# Antibody variants against a bacterial stress-response A/B barrel protein

A proline in a short loop between helices marked the binding site on this bacterial stress-response A/B barrel domain-containing protein, and both chains of the starting antibody Fv converged on it. Nothing here was measured experimentally: all structures and binding effects were computational predictions.

Target sequence: MIEHIVLLAWKEGTPHAEQERLLRELLALKEQIPGIVSVSGGENFSARSQGYHHGFLVTFKDRASLDAYGPHKAHQRVVAQLQPVLQSILVLDFERATE

Starting Fv: VH: QITLKESGPTLVKPTQTLTLTCTVSGFSLTDYGVHWIRQPPGKALEWLGVILSTGETYYNAAFMSRLTITKDNSKNQVVLTMNNMDPVDTATYYCARYIYYSPEENYWGQGTLVTVSS VL: DIQMTQSPSSLSASVGDRVTITCKASQDIFFILAWYQQKPGKAPKLLIYDASNRSTGVPDRFSGSGYGTDFTFTISSLQPEDIATYFCQQDLLHPYTFGQGTKLEIK

Co-folded model of the target and the binder:
Amino acid sequence: MIEHIVLLAWKEGTPHAEQERLLRELLALKEQIPGIVSVSGGENFSARSQGYHHGFLVTFKDRASLDAYGPHKAHQRVVAQLQPVLQSILVLDFERATE
Amino acid sequence: QITLKESGPTLVKPTQTLTLTCTVSGFSLTDYGVHWIRQPPGKALEWLGVILSTGETYYNAAFMSRLTITKDNSKNQVVLTMNNMDPVDTATYYCARYIYYSPEENYWGQGTLVTVSS
Amino acid sequence: DIQMTQSPSSLSASVGDRVTITCKASQDIFFILAWYQQKPGKAPKLLIYDASNRSTGVPDRFSGSGYGTDFTFTISSLQPEDIATYFCQQDLLHPYTFGQGTKLEIK
Repeated sequence: MIEHIVLLAWKEGTPHAEQERLLRELLALKEQIPGIVSVSGGENFSARSQGYHHGFLVTFKDRASLDAYGPHKAHQRVVAQLQPVLQSILVLDFERATE
Repeated sequence: QITLKESGPTLVKPTQTLTLTCTVSGFSLTDYGVHWIRQPPGKALEWLGVILSTGETYYNAAFMSRLTITKDNSKNQVVLTMNNMDPVDTATYYCARYIYYSPEENYWGQGTLVTVSS
Repeated sequence: DIQMTQSPSSLSASVGDRVTITCKASQDIFFILAWYQQKPGKAPKLLIYDASNRSTGVPDRFSGSGYGTDFTFTISSLQPEDIATYFCQQDLLHPYTFGQGTKLEIK
């Protein structure tokens, strides 16, 4: 199992409704891209946020599924919508630890 | 050991169709996608497209009307077909295993020069 | 398409010099930028990925920095074996695009 975590920091002035819409677009990728076991995401309520407003987590069954995810057209369409309104992103990819 | 090797004609006449074969070893085409990239002499690299492990393809819009990428998983082969070749298509053609989140696991073929002239 | 514009297109420097090459993206690509070295007749070699990470086996004299649209590649002390063309690449969005390259020559 491969875990893909993305933290999202929106540009100042990005409407909250737009942030939530784009998060829903990311969550919907599970139905469009093979090899996704689960998705989750939501608004960051931590005081230790470092300016990141939302988190997004994708669990892939294997490395091959993660490899195919990035270039997939469904993912590319969402990235193109994110690109003009995101200030920054942070990405963590790791293999799920056992026990 | 992971390798990719391009093979096909080195000389093509204008208007003809180019067919190049990328033969891969050390990994499965059911696990990884393969990209095609070309480099005209003395010019920038140009990304042509990709065939994913799933068989889905994406092409650079500049070439999409005349470009096809196919594969045969059992033969470990990826095939580039480019119609209506022109002298400006003279380039070294590379196939590559490209992993966007882990570029250290990328492997390039040695490339093959294709000259388009009458 | 995201255009990648490099500066300068060529440069000549002496062994031991600090060399700086810049790359500008026409759109925000965050940190998603790579730097390559290409010697004549060879496939490109990855030096820097994700703007600032050195690939395995790349000497410490090579470094990269930047976020958003403006990126910098630096050779801190030029060596004779660094004669090559250097170029950047974005892989945020299709089509993946490359800078036109910077030819580096040593005096």

Residues were numbered sequentially along each chain, without an antibody scheme. The proline, target Pro71, met heavy Leu52, Tyr58 and Tyr100 and light His94. The heavy chain covered the target from Arg63 to Lys73, and the light chain continued along the next helix to the strand bearing Ile89. Each candidate introduced one replacement into the incumbent, the best design so far, and was compared with it.

## 1. Heavy tyrosine 101 to tryptophan

Changing heavy tyrosine 101 to tryptophan was expected to reduce affinity sharply. In CDR-H3, the tyrosine had rested against target Leu66 and Asp67. The larger indole may not have fitted against this helix, but the candidate could not be placed reliably enough to tell.

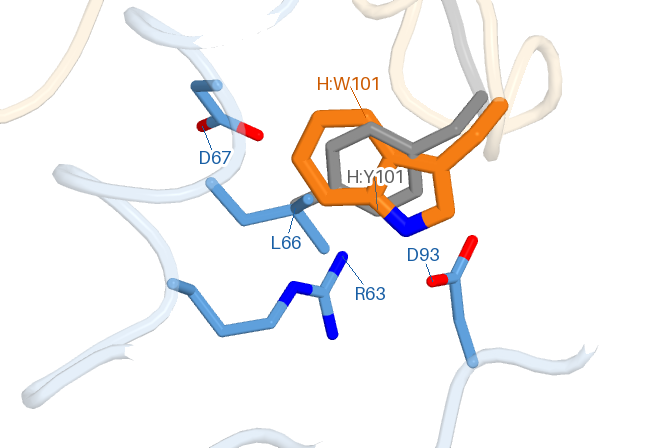
Heavy tyrosine 101 (gray) to tryptophan (orange), overlaid on the incumbent's pose, with target Arg63, Leu66, Asp67 and Asp93 in blue. Only one of the repeated predictions is pictured each time, with dashes for its possible hydrogen bonds; the text goes by what most predictions agree on, which may be fewer bonds.

## 2. Light leucine 93 to asparagine

The calculation strongly disfavored light leucine 93 to asparagine. This CDR-L3 leucine had covered target Val79 and Ala80, whereas the asparagine's contacts remained uncertain. A polar amide was probably a poor partner for that hydrophobic patch.

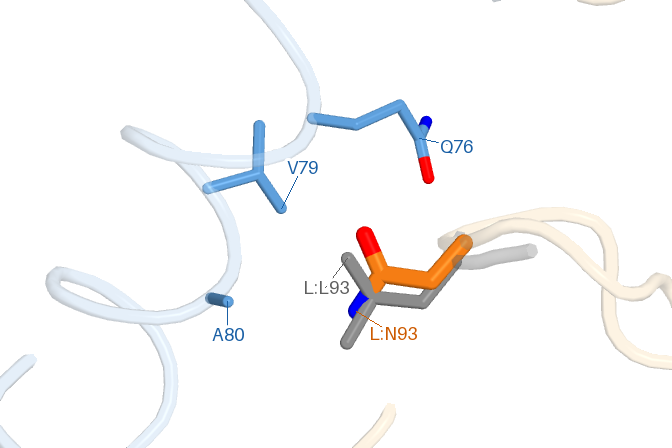
Light leucine 93 to asparagine, overlaid on the incumbent's pose, with target Gln76, Val79 and Ala80.

## 3. Light phenylalanine 31 to tyrosine

With light phenylalanine 31 changed to tyrosine, the modelled interface improved greatly, and the candidate became the incumbent. Either ring at this CDR-L1 position lay against target Ile89. The added hydroxyl may have suited a partly exposed site, but no new contact explained the gain.

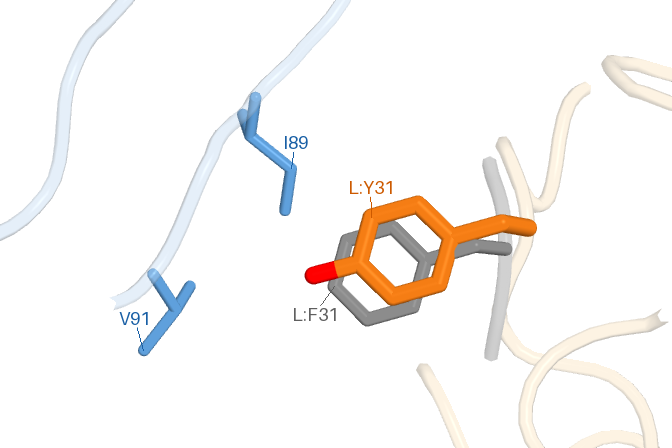
Light phenylalanine 31 to tyrosine, beside target Ile89 and Val91.

## 4. Light phenylalanine 30 to proline

Light phenylalanine 30 to proline was expected to hurt severely. The CDR-L1 ring had spanned target Gln83, Leu86 and Gln87, and no dependable binding geometry emerged without it. Proline both removes aromatic surface and restricts the backbone, and either could have been responsible.

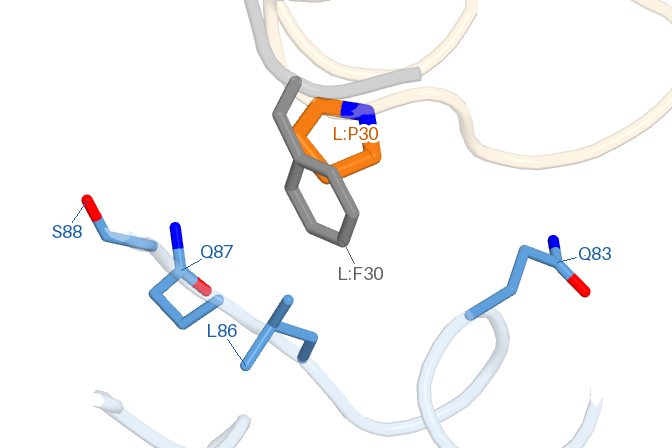
Light phenylalanine 30 to proline, with target Gln83, Leu86, Gln87 and Ser88.

## 5. Heavy tyrosine 58 to arginine

Predicted affinity was essentially unchanged by heavy tyrosine 58 to arginine, so the incumbent stood. The CDR-H2 tyrosine had touched target Pro71, His72 and Lys73; arginine reached only Lys73. Heavy Tyr100 left target Pro71 and traded hydrogen bonds to the Leu66 and Gly70 backbone for one from its own backbone to Asp67, while light Leu93 reached target Gln83. These shifts may have offset one another.

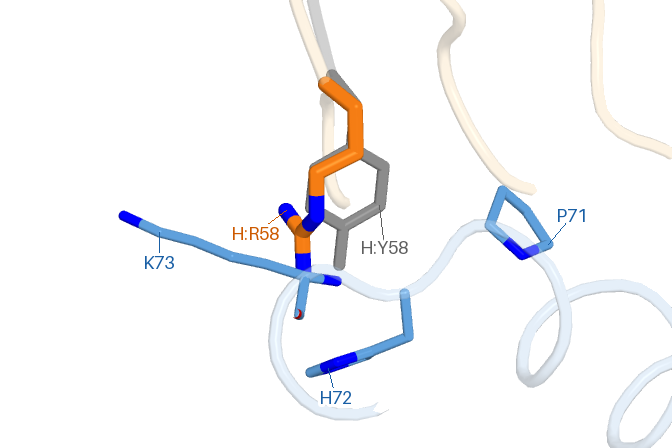
Heavy tyrosine 58 to arginine, near target Pro71, His72 and Lys73.

## 6. Light leucine 93 to glycine

The modelled interface deteriorated greatly on changing light leucine 93 to glycine. No trustworthy placement was obtained, but glycine has no side chain with which to cover target Val79 and Ala80. Together with the asparagine result, this suggested a need for nonpolar bulk.

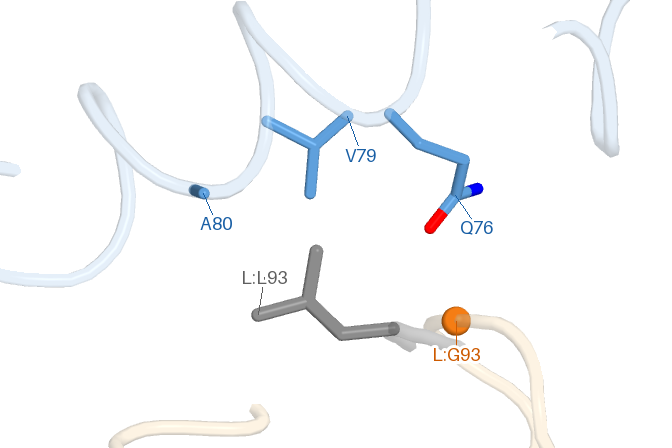
Light leucine 93 to glycine, opposite target Gln76, Val79 and Ala80.

## 7. Heavy serine 53 to methionine

Heavy serine 53 to methionine was strongly disfavored by the calculation. The CDR-H2 serine had only grazed target Ala64. Methionine settled against it, but heavy Tyr100 lost contact with target Leu66, suggesting that the longer side chain disturbed the fit along this helix.

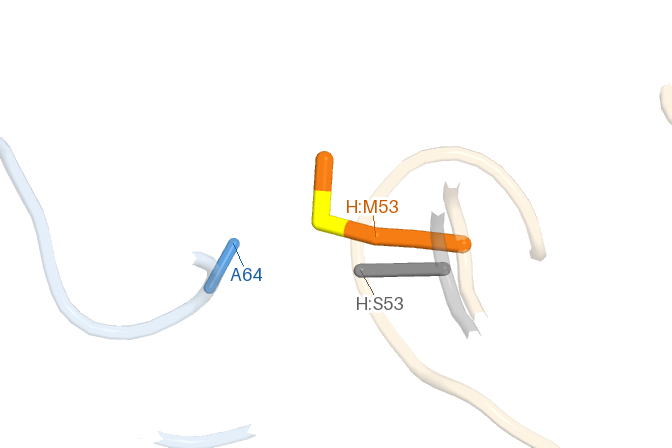
Heavy serine 53 to methionine, beside target Ala64.

## 8. Light leucine 93 to phenylalanine

Changing light leucine 93 to phenylalanine was expected to reduce affinity. The ring still covered target Val79 and Ala80 and, along with light Asp28, gained packing against target Gln83. However, packing disappeared between light His94 and target Gln76, and between heavy Tyr100 and target Leu66. Hydrophobic bulk apparently served better than asparagine or glycine, though leucine's shape seemed the closer fit.

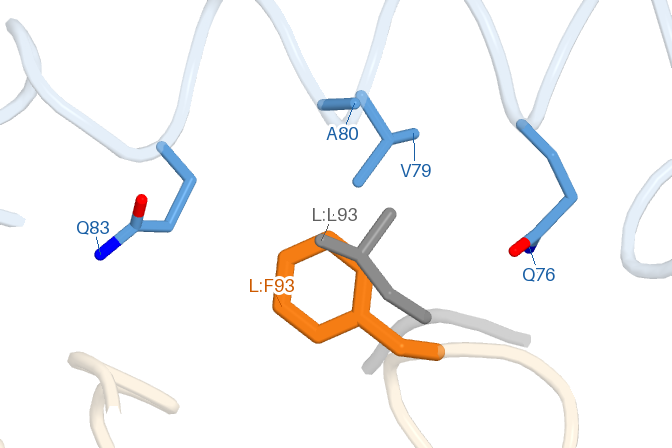
Light leucine 93 to phenylalanine, with target Gln76, Val79, Ala80 and Gln83.

## 9. Light histidine 94 to phenylalanine

The calculation disfavored light histidine 94 to phenylalanine. This CDR-L3 position kept its contacts with target Pro71 and Gln76, including its backbone hydrogen bond to the latter, which light Leu93 now touched too. The contacts therefore left the decline unexplained, although a polar ring may have been the better neighbour for glutamine.

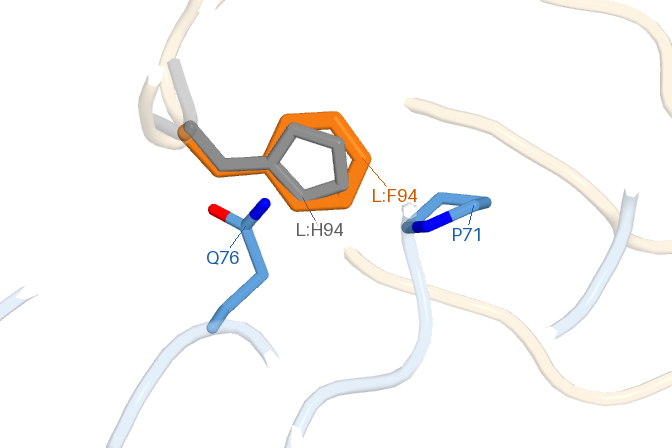
Light histidine 94 to phenylalanine, near target Pro71 and Gln76.

## 10. Heavy glycine 33 to serine

Heavy glycine 33 to serine was expected to enhance affinity, and it joined light Tyr31 in the incumbent. The CDR-H1 backbone had already formed a hydrogen bond with target Asp67. Serine preserved it and added one through its hydroxyl, a compact donor well suited to a carboxylate and the likely source of the gain.

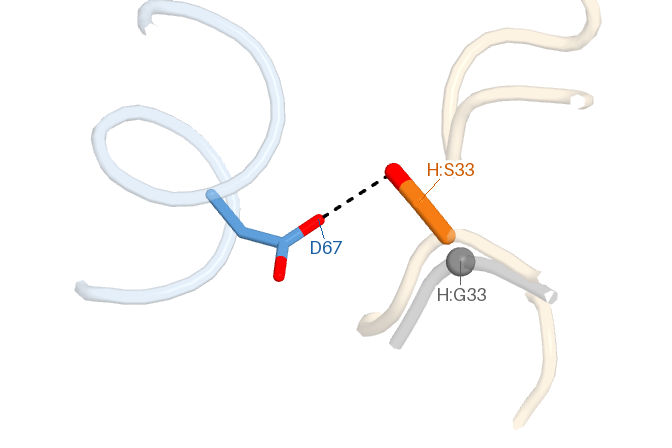
Heavy glycine 33 to serine, beside target Asp67.

## 11. Heavy tyrosine 58 to glycine

The modelled interface improved with heavy tyrosine 58 to glycine, and the replacement was carried forward. Tyrosine had lain along target Pro71, His72 and Lys73, hydrogen bonding to the Lys73 backbone; glycine made no lasting contact. Heavy Glu56, however, now leaned against target His72. Since arginine had been neutral, the ring was apparently dispensable, and removing the side chain altogether may have let CDR-H2 settle more comfortably.

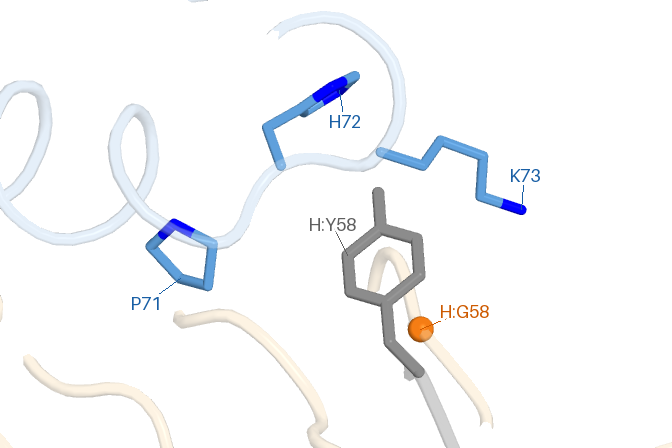
Heavy tyrosine 58 to glycine, with target Pro71, His72 and Lys73.

## 12. Light aspartate 28 to isoleucine

The calculation was indifferent to light aspartate 28 to isoleucine, which was not retained. The CDR-L1 hydrogen bond to target Gln83 came from the backbone and survived. Isoleucine added packing against that glutamine, perhaps balanced by the loss of the side-chain bond from heavy Ser33 to target Asp67.

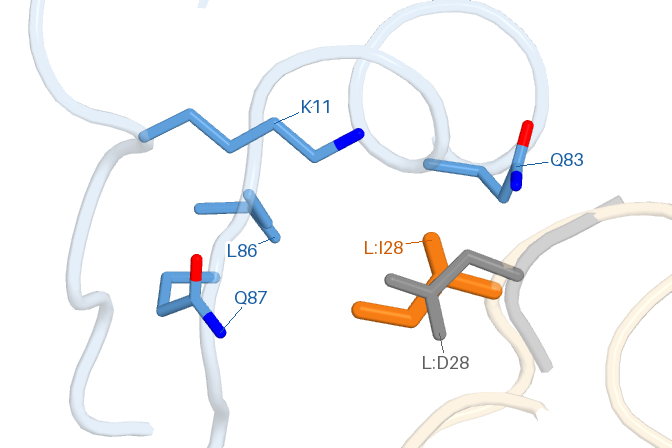
Light aspartate 28 to isoleucine, with target Lys11, Gln83, Leu86 and Gln87.

## 13. Heavy leucine 52 to aspartate

Heavy leucine 52 to aspartate was expected neither to help nor to hurt, leaving the incumbent in place. This CDR-H2 residue exchanged target Pro71 and His72 for Ala68. Heavy Glu56 lost its hold on target His72, while heavy Tyr100 reached target His75. The contacts with His72 thus appeared replaceable.

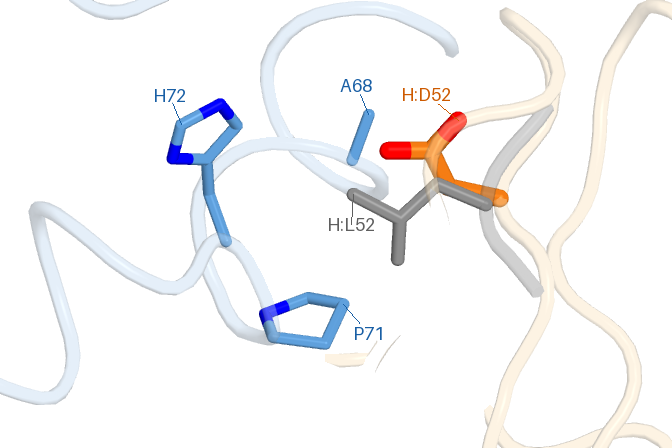
Heavy leucine 52 to aspartate, near target Ala68, Pro71 and His72.

## 14. Heavy tyrosine 101 to glutamate

On changing heavy tyrosine 101 to glutamate, the modelled interface deteriorated sharply. Tyrosine had covered target Arg63, Leu66 and Asp67; glutamate kept only Leu66, and heavy Tyr100 lost both Leu66 and Asp67. Gains elsewhere, including a salt bridge from heavy Glu105 to target Arg63, did not compensate. Lost ring surface and a negative charge near Asp67 were plausible causes, while the tryptophan result suggested that aromatic character alone was insufficient.

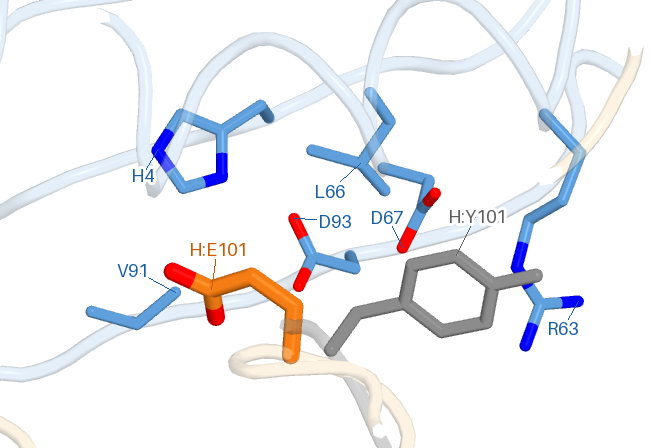
Heavy tyrosine 101 to glutamate, among target residues including Arg63, Leu66, Asp67 and Asp93.

## 15. Heavy tyrosine 100 to isoleucine

Heavy tyrosine 100 to isoleucine was expected to reduce affinity greatly. The CDR-H3 residue still met target Gly70 and Pro71 but no longer reached Leu66 or Asp67. Among other shifts, heavy Tyr101 exchanged target Asp67 for His4 and Tyr69, and light Leu92 lost target Gln83. A short, branched side chain probably could not bridge helix and loop as the ring had.

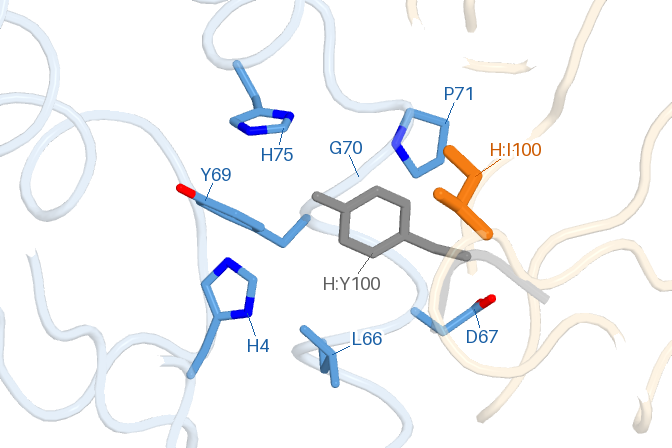
Heavy tyrosine 100 to isoleucine, among target residues including Leu66, Asp67, Gly70 and Pro71.

## What the predictions favored

The best design in the series was candidate 11, combining light Tyr31, heavy Ser33 and heavy Gly58. The calculation favored it strongly over the start, and its interface was modelled with confidence.

Its sequence: VH: QITLKESGPTLVKPTQTLTLTCTVSGFSLTDYSVHWIRQPPGKALEWLGVILSTGETGYNAAFMSRLTITKDNSKNQVVLTMNNMDPVDTATYYCARYIYYSPEENYWGQGTLVTVSS VL: DIQMTQSPSSLSASVGDRVTITCKASQDIFYILAWYQQKPGKAPKLLIYDASNRSTGVPDRFSGSGYGTDFTFTISSLQPEDIATYFCQQDLLHPYTFGQGTKLEIK

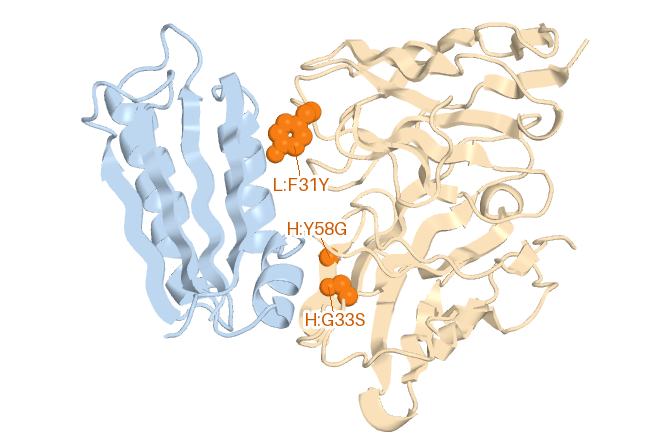
The whole complex, with the target in pale blue, the Fv in pale orange and the replacements as orange spheres.

In the heavy chain, the predictions favored tyrosines at 100 and 101 over the target surface from Arg63 to Pro71, supported by a small hydrogen-bond donor at 33 facing target Asp67. They preferred little bulk at heavy 53 and 58, while heavy 52 accepted leucine or aspartate.

In the light chain, they favored phenylalanine at 30 against target Leu86 and Gln87, tyrosine at 31 against Ile89, leucine at 93 over Val79 and Ala80, and histidine at 94 beside Pro71 and Gln76. Light 28, which bonded through its backbone, tolerated aspartate or isoleucine.

The predictions argued against isoleucine at heavy 100, a larger or acidic residue at heavy 101, and a long side chain at heavy 53. They likewise disfavored proline at light 30, phenylalanine at light 94, and a polar, absent or oversized side chain at light 93.